# Nanobody recognition of Brucella abortus YbeY

This site on the endoribonuclease YbeY from Brucella abortus posed a problem of mixed chemistry. Aromatic and aliphatic side chains lay among acidic ones, across helix, strand and loop. A binder had to cover the nonpolar surfaces while leaving nearby charges and backbone groups with either a partner or access to water.

Target sequence: MSDNAIHIDIMIEAGNWPDEASLESLVSKSVAAAWNNLGLKSATSELSVVFTDDASIQLLNGEWRGKDKPTNVLSFPAFPVKAGSQPGPMLGDIVIARETVEREAKEEGKPIENHLSHLVVHGFLHLLGYDHETDEEAEVMEAREREILHALAIPDPYAVSDEDINND

Starting nanobody: EVQVVESGGGLVQPGGSLRLSCAASGFDEDSTVVRIGWYRQAPGNQHERVAIIFRAGLTTYPDSVKGRFTISRDNAKNTGYLQMNSLKSEDTAVYYCATGLRGLSGRPEPYWGQGTQVTVSS

Predicted complex (target, then binder):
Amino acid sequence: MSDNAIHIDIMIEAGNWPDEASLESLVSKSVAAAWNNLGLKSATSELSVVFTDDASIQLLNGEWRGKDKPTNVLSFPAFPVKAGSQPGPMLGDIVIARETVEREAKEEGKPIENHLSHLVVHGFLHLLGYDHETDEEAEVMEAREREILHALAIPDPYAVSDEDINND
Amino acid sequence: EVQVVESGGGLVQPGGSLRLSCAASGFDEDSTVVRIGWYRQAPGNQHERVAIIFRAGLTTYPDSVKGRFTISRDNAKNTGYLQMNSLKSEDTAVYYCATGLRGLSGRPEPYWGQGTQVTVSS
Repeated sequence: MSDNAIHIDIMIEAGNWPDEASLESLVSKSVAAAWNNLGLKSATSELSVVFTDDASIQLLNGEWRGKDKPTNVLSFPAFPVKAGSQPGPMLGDIVIARETVEREAKEEGKPIENHLSHLVVHGFLHLLGYDHETDEEAEVMEAREREILHALAIPDPYAVSDEDINND
Repeated sequence: EVQVVESGGGLVQPGGSLRLSCAASGFDEDSTVVRIGWYRQAPGNQHERVAIIFRAGLTTYPDSVKGRFTISRDNAKNTGYLQMNSLKSEDTAVYYCATGLRGLSGRPEPYWGQGTQVTVSS
């Protein structure tokens, strides 16, 4: 246990989030599942997860991506890492917006905790250099997300169930 | 080429104060410094986040420095500042500034300085 240290700092900055202990548990489980899936062995790494609202993330999204609208999650890497490499000591920040997460979970008919876990995993993979700029990159990243979420007993978020049913 | 330069480190007694500066330069005039972060590393320890400030004003601090350290930024100068008050011996470390730039790719590009030594010693 002494050499398996990922330090996660949680901050509730804004938005109507559940208590900090619940968020800590969810984030810790999600990151641990991702860590194990990727086979990461570095001595220690640190990241922060900021829970906020649509208004706050909209300002960041405008500055960071040039889009003046809310989004569900943003990732801010502290250090450049290529996908497949071991992480450095500092990964960066993940910022998640309450209202967008709630709306998306309702629209997709999924438990909000499952959606939140997916967004934490998604943001974490971005901090580790995964991306979806090309179709090939997107397929690799989504495959990792499916595997990690499966380990958390969360249904495949990318499933197209009507098409799967018609596989005759 | 992008450069990030820290300054303001030094030797200070416990209970004292220091102000660190982080200046970013050498980037494309269309680029924006969206995130300024301070990290520190003491000998034999891992790096630890000390403070982050986003251009919009959102800040984060770990519990170990909350209430004692204040991060701020001057957007016109692309400079960040870390005011460190009530310093303790455990604050002794090399302090690194990391800047996040929104570049032409639209992807975040973090850049690091060389570090500045802070020593808190009686």

All structures and changes in binding described here were computed, and none was measured. Numbering runs sequentially along each chain and follows no antibody scheme. Each trial mutated the best nanobody so far, called the baseline, and was judged against it.

## CDR3 at the target loop, CDR2 at the helix

Trial 1, P110Y, was predicted to be neutral and was not kept. In CDR3, the proline had rested against target loop residues A78, F79 and P80, whereas tyrosine lay against target W64 and P77. The larger ring seemed to exchange one nonpolar patch for another, and contacts elsewhere were likewise a mix of gains and losses.

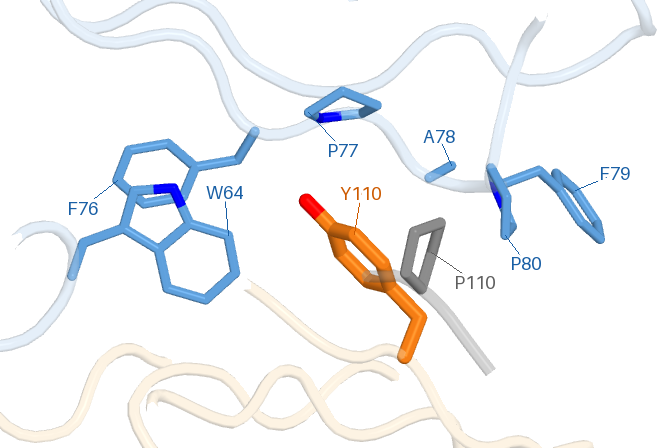
P110Y beside target W64 and F76 to P80, with the old side chain in gray, the new one in orange and target residues in blue. In every panel, a dashed line is a polar contact in that particular model; the text counts only contacts that most of the models share.

Trial 2, R55K, was expected to leave binding about the same, so the baseline stood. In CDR2, lysine lay against target E63 as arginine had, and added a backbone hydrogen bond to it. The positive charge was preserved, while framework Q46 lost its hydrogen bond to target T44.

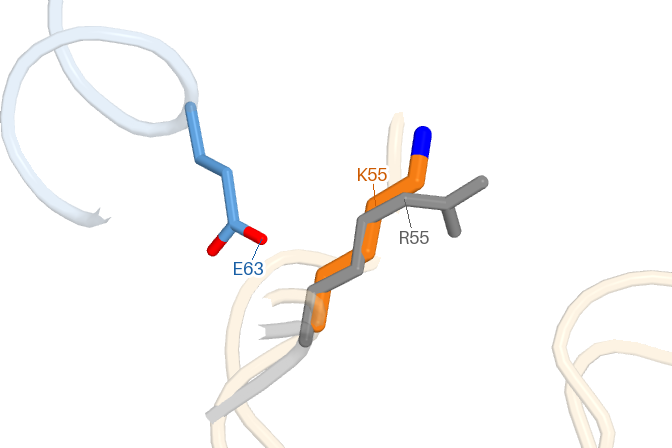
R55K beside target E63.

Trial 3, R55K/A56T/P110Y, was predicted to strengthen binding and became the baseline. K55 now formed a salt bridge with target E63. T56 gave up alanine's backbone hydrogen bond to that glutamate, but its branched side chain reached target L60 as well as L59. Y110 met target W64 and P77 while retaining P80. Since the other two mutations had been neutral singly, the gain could have come from A56T or from the combination; A56T was never tried alone.

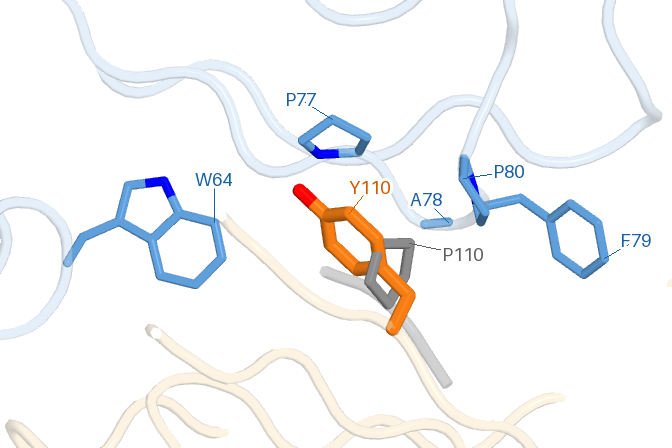
P110Y with target W64 and P77 to P80.

## CDR1 and CDR3 around the target's aromatic residues

Trial 4, L101W, was predicted to make little difference and was set aside. The CDR3 leucine had only grazed target W64, and tryptophan did no more. A large nonpolar side chain generally helps when it buries surface, which this one apparently failed to do.

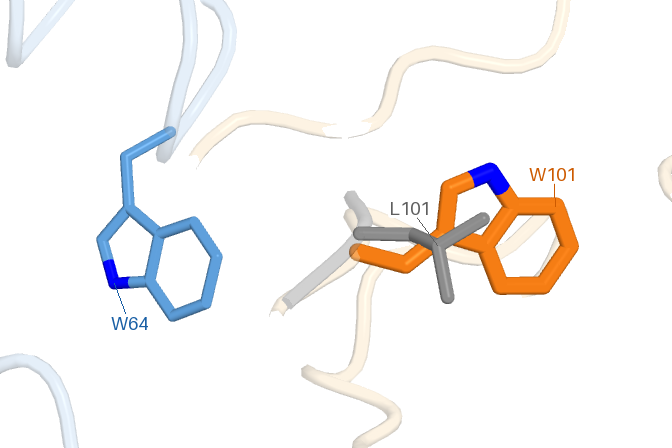
L101W near target W64.

Trial 5, T32I/R35Y/G100D, was predicted to destabilize the complex severely and was rejected. In CDR1, R35 had lain against target F76 and formed a salt bridge with target D93. Binder T32 and G100 had made only glancing contact with target E63 and W64, respectively. The mutant could not be placed reliably, so its contacts were unknown. Removing a positive charge and adding a negative one plausibly suited this acidic site poorly, but the trial isolated no mutation.

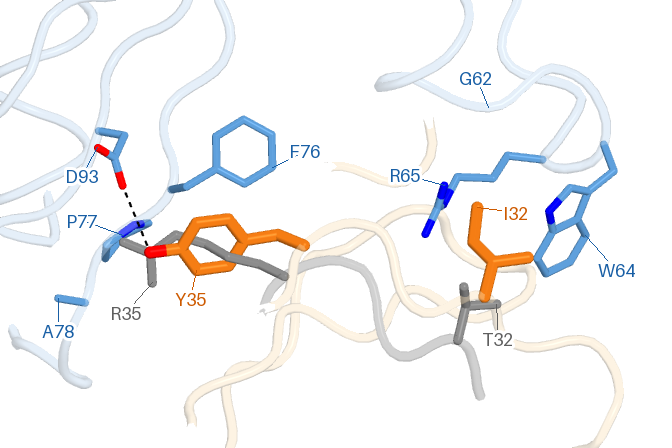
R35Y and T32I with target residues including W64, F76 and D93.

Trial 6, R107Y/Y110F, was expected to give a weaker binder and was dropped. In CDR3, R107 had lacked a consistent partner, and tyrosine merely brushed target E133. F110 kept the contacts of Y110 with target W64, P77 and P80. Elsewhere, framework Q46 and W112 lost hydrogen bonds to the target, and binder D63 approached the similarly charged target D9. These changes may have contributed, though this trial alone could not say which mutation was responsible.

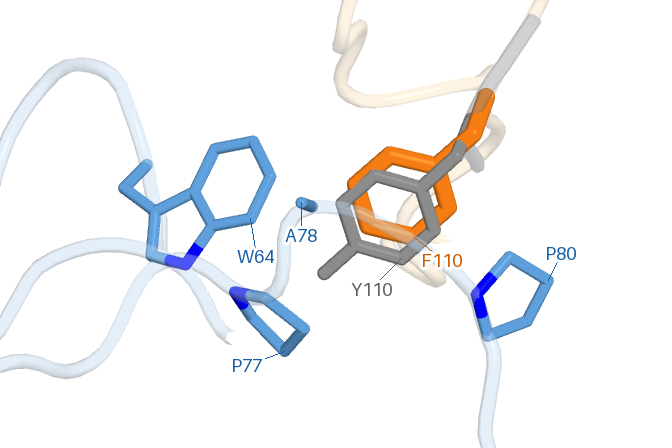
Y110F with target W64, P77, A78 and P80.

Trial 7, R35Q, was predicted to weaken binding greatly and was discarded. No dependable bound arrangement emerged, and this time the loss traced to a single mutation. Glutamine can donate hydrogen bonds, but it is shorter than arginine and uncharged. The region around target F76 and D93 probably needed arginine's reach, its flat cationic end, or both.

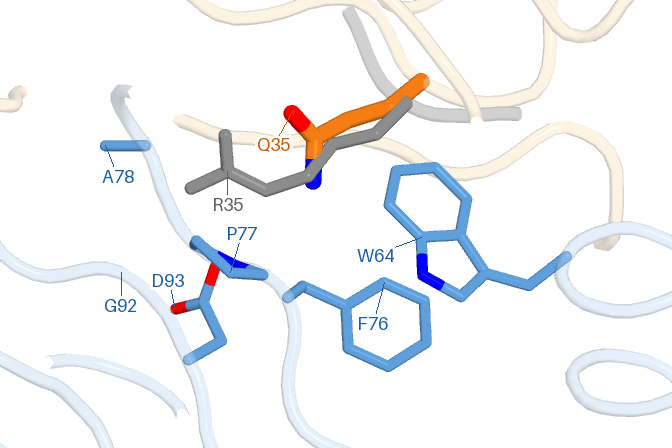
R35Q with target residues including W64, F76, P77 and D93.

Trial 8, Y110F alone, was predicted to be beneficial and was carried forward. Phenylalanine touched target W64, P77 and P80 just as tyrosine had, and binder Q46 lost its hydrogen bond to target T44, so the contacts did not explain the gain. Perhaps the tyrosine hydroxyl had been costly to shield from water among these nonpolar rings. The result also pointed to R107Y as the liability in trial 6, at least alongside F110.

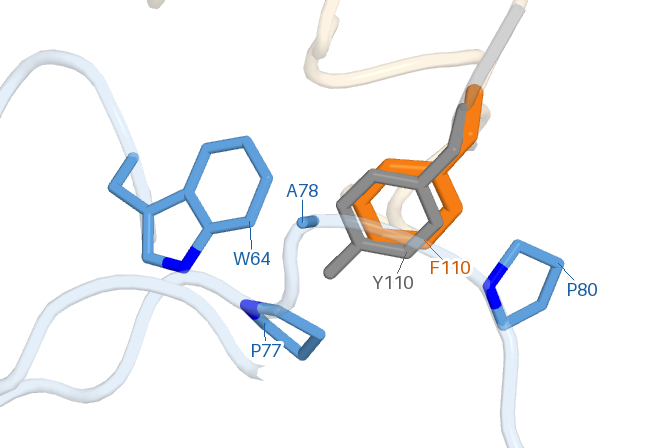
Y110F beside target W64, P77, A78 and P80.

## The CDRs along the target helix and neighboring strands

Trial 9, T32I/R35Q/T56N, was predicted to be strongly deleterious, leaving the baseline unchanged. It replaced the threonine that had rested on target L59 and L60 with a more polar asparagine, altered the peripheral T32, and removed the arginine facing target D93. The modelled complex was too uncertain to show new contacts. Because R35Q alone had caused a large predicted loss, little could be learned about the other two mutations.

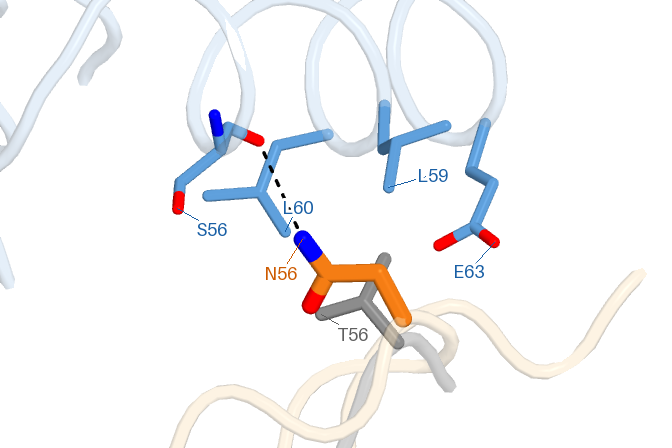
T56N with target S56, L59, L60 and E63.

Trial 10, R35M/R102Y, was expected to produce a much weaker binder and was not adopted. R102 in CDR3 had lain along target W64 and R65, but the mutant had no trustworthy placement for comparison. Methionine offered a flexible nonpolar chain at position 35 without charge or hydrogen-bond donors. The outcome fitted a need for arginine there, although R102Y may have contributed.

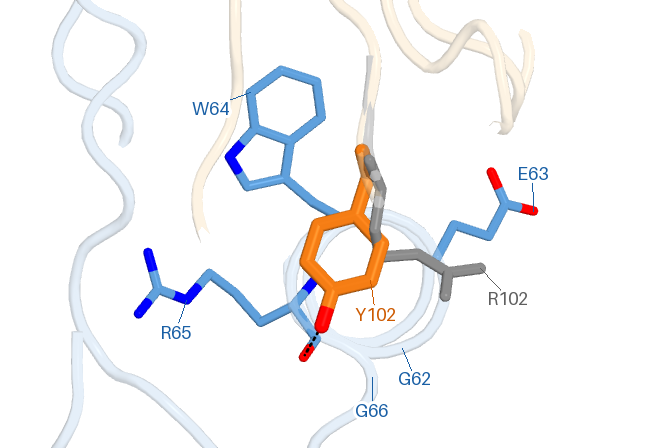
R102Y beside target G62 to G66.

Trial 11, L58M/G100T, was predicted to stabilize the complex, and both mutations entered the baseline. In CDR2, methionine kept leucine's contacts with target E13 and V50 and extended to L60. In CDR3, threonine settled against target W64, which glycine had scarcely reached. Binder F110 also gained target A78 and F79, while binder V34 lost target E63. Either mutation might have filled spare space, but their effects were not separated.

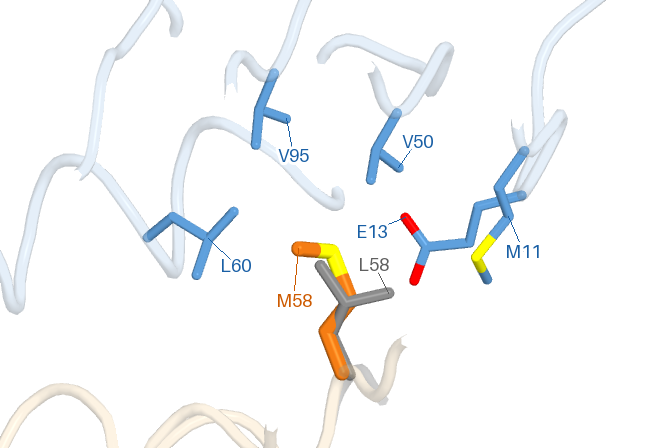
L58M with target M11, E13, V50, L60 and V95.

## Target W64 and the surrounding backbone

Trial 12, P108H, was predicted to strengthen binding slightly and was retained. In CDR3, histidine preserved proline's contact with target W64 and added a hydrogen bond to its backbone, which proline cannot donate. That bond may have accounted for the small gain.

Binder R35 also changed partners, losing its salt bridge with target D93 while gaining contact with target W64 and hydrogen bonds to the backbone of target F76 and P77. The arginine's value therefore seemed to extend beyond that ion pair.

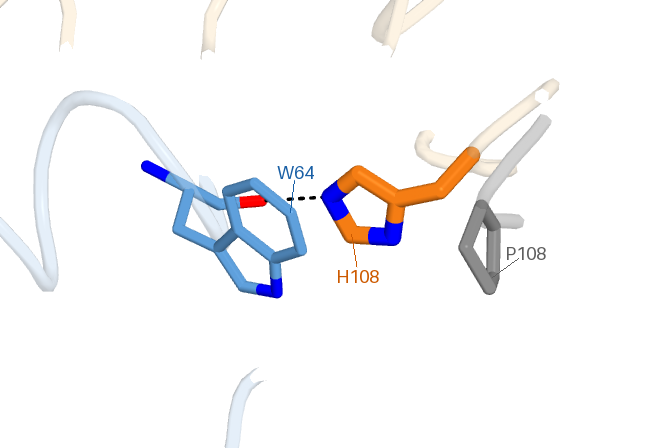
P108H beside target W64.

Trial 13, V34Y/R35F/H108V, was predicted to be highly deleterious and was rejected. All three original residues had touched target W64, and R35 and H108 had also hydrogen-bonded to the target backbone. Phenylalanine and valine side chains could not make those bonds, and tyrosine at position 34 might have crowded the site. Without a credible bound structure, these explanations remained conjecture.

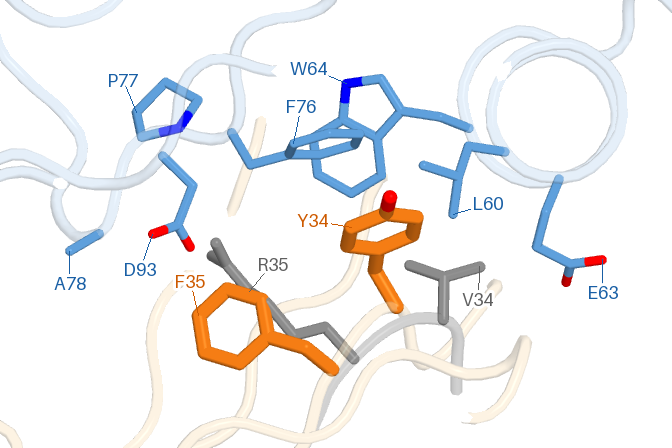
V34Y and R35F with target residues including E63, W64, F76 and D93.

Trial 14, R102Y/H108M, was predicted to destabilize the complex greatly, and the baseline was kept. R102 had lain against target W64 and R65 and hydrogen-bonded to their backbone, whereas tyrosine only rested on R65. M108 touched target F76 in place of histidine's packing and hydrogen bond at target W64.

The nanobody shifted, and its R35 recovered the salt bridge with target D93 without rescuing the prediction. Loss of the hold around target W64 was a plausible cause, though neither mutation could be blamed individually.

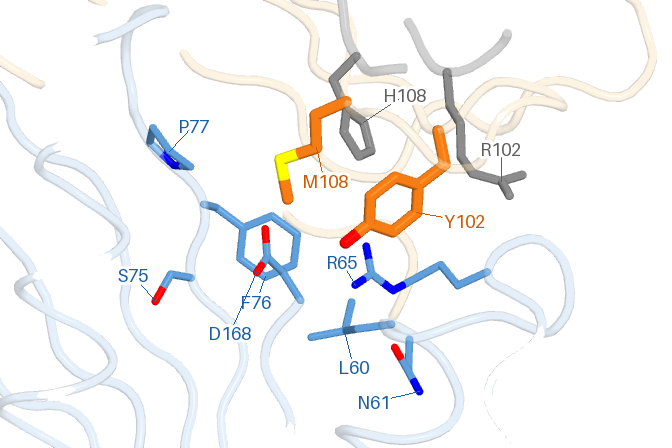
R102Y and H108M with target residues including N61, R65, F76 and P77.

## The interface as a whole

The best design was the baseline set in trial 12. It carried R55K/A56T/L58M/G100T/P108H/P110F, had a confidently modelled interface, and was expected to be a much stronger binder than the starting nanobody.

Final sequence: EVQVVESGGGLVQPGGSLRLSCAASGFDEDSTVVRIGWYRQAPGNQHERVAIIFKTGMTTYPDSVKGRFTISRDNAKNTGYLQMNSLKSEDTAVYYCATTLRGLSGRHEFYWGQGTQVTVSS

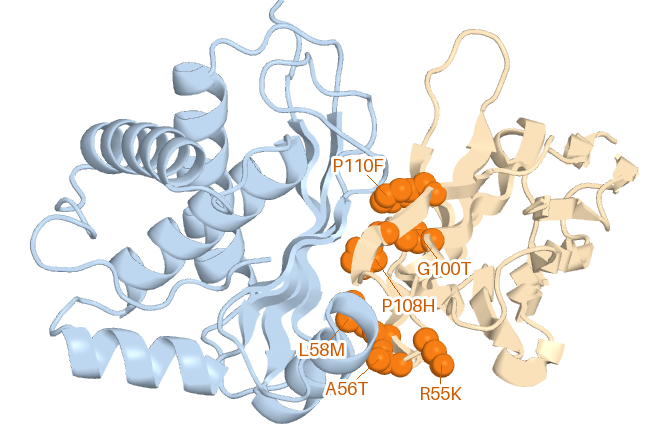
The final complex, with the target in pale blue, the binder in pale orange and side chains that differ from the start as orange spheres.

The predictions most clearly favored arginine at binder position 35, able to pair with target D93 or hydrogen-bond to the backbone of target F76 and P77. Around target W64, they favored a design with compact side chains at binder positions 34 and 100 and hydrogen-bond donors at 102 and 108. Phenylalanine was preferred to tyrosine at 110, where it covered target A78 to P80. In CDR2, the favored combination placed lysine at 55 against target E63, with threonine at 56 and methionine at 58 on the nonpolar surface around target L60, though these gains came only from grouped mutations.

The predictions argued against replacing R35, since every variant lacking it fared far worse, and against exchanging R102 and H108 together for less polar residues. They also gave no support to aromatic bulk at the edge of the interface, which was neutral at binder position 101 and apparently harmful at 107.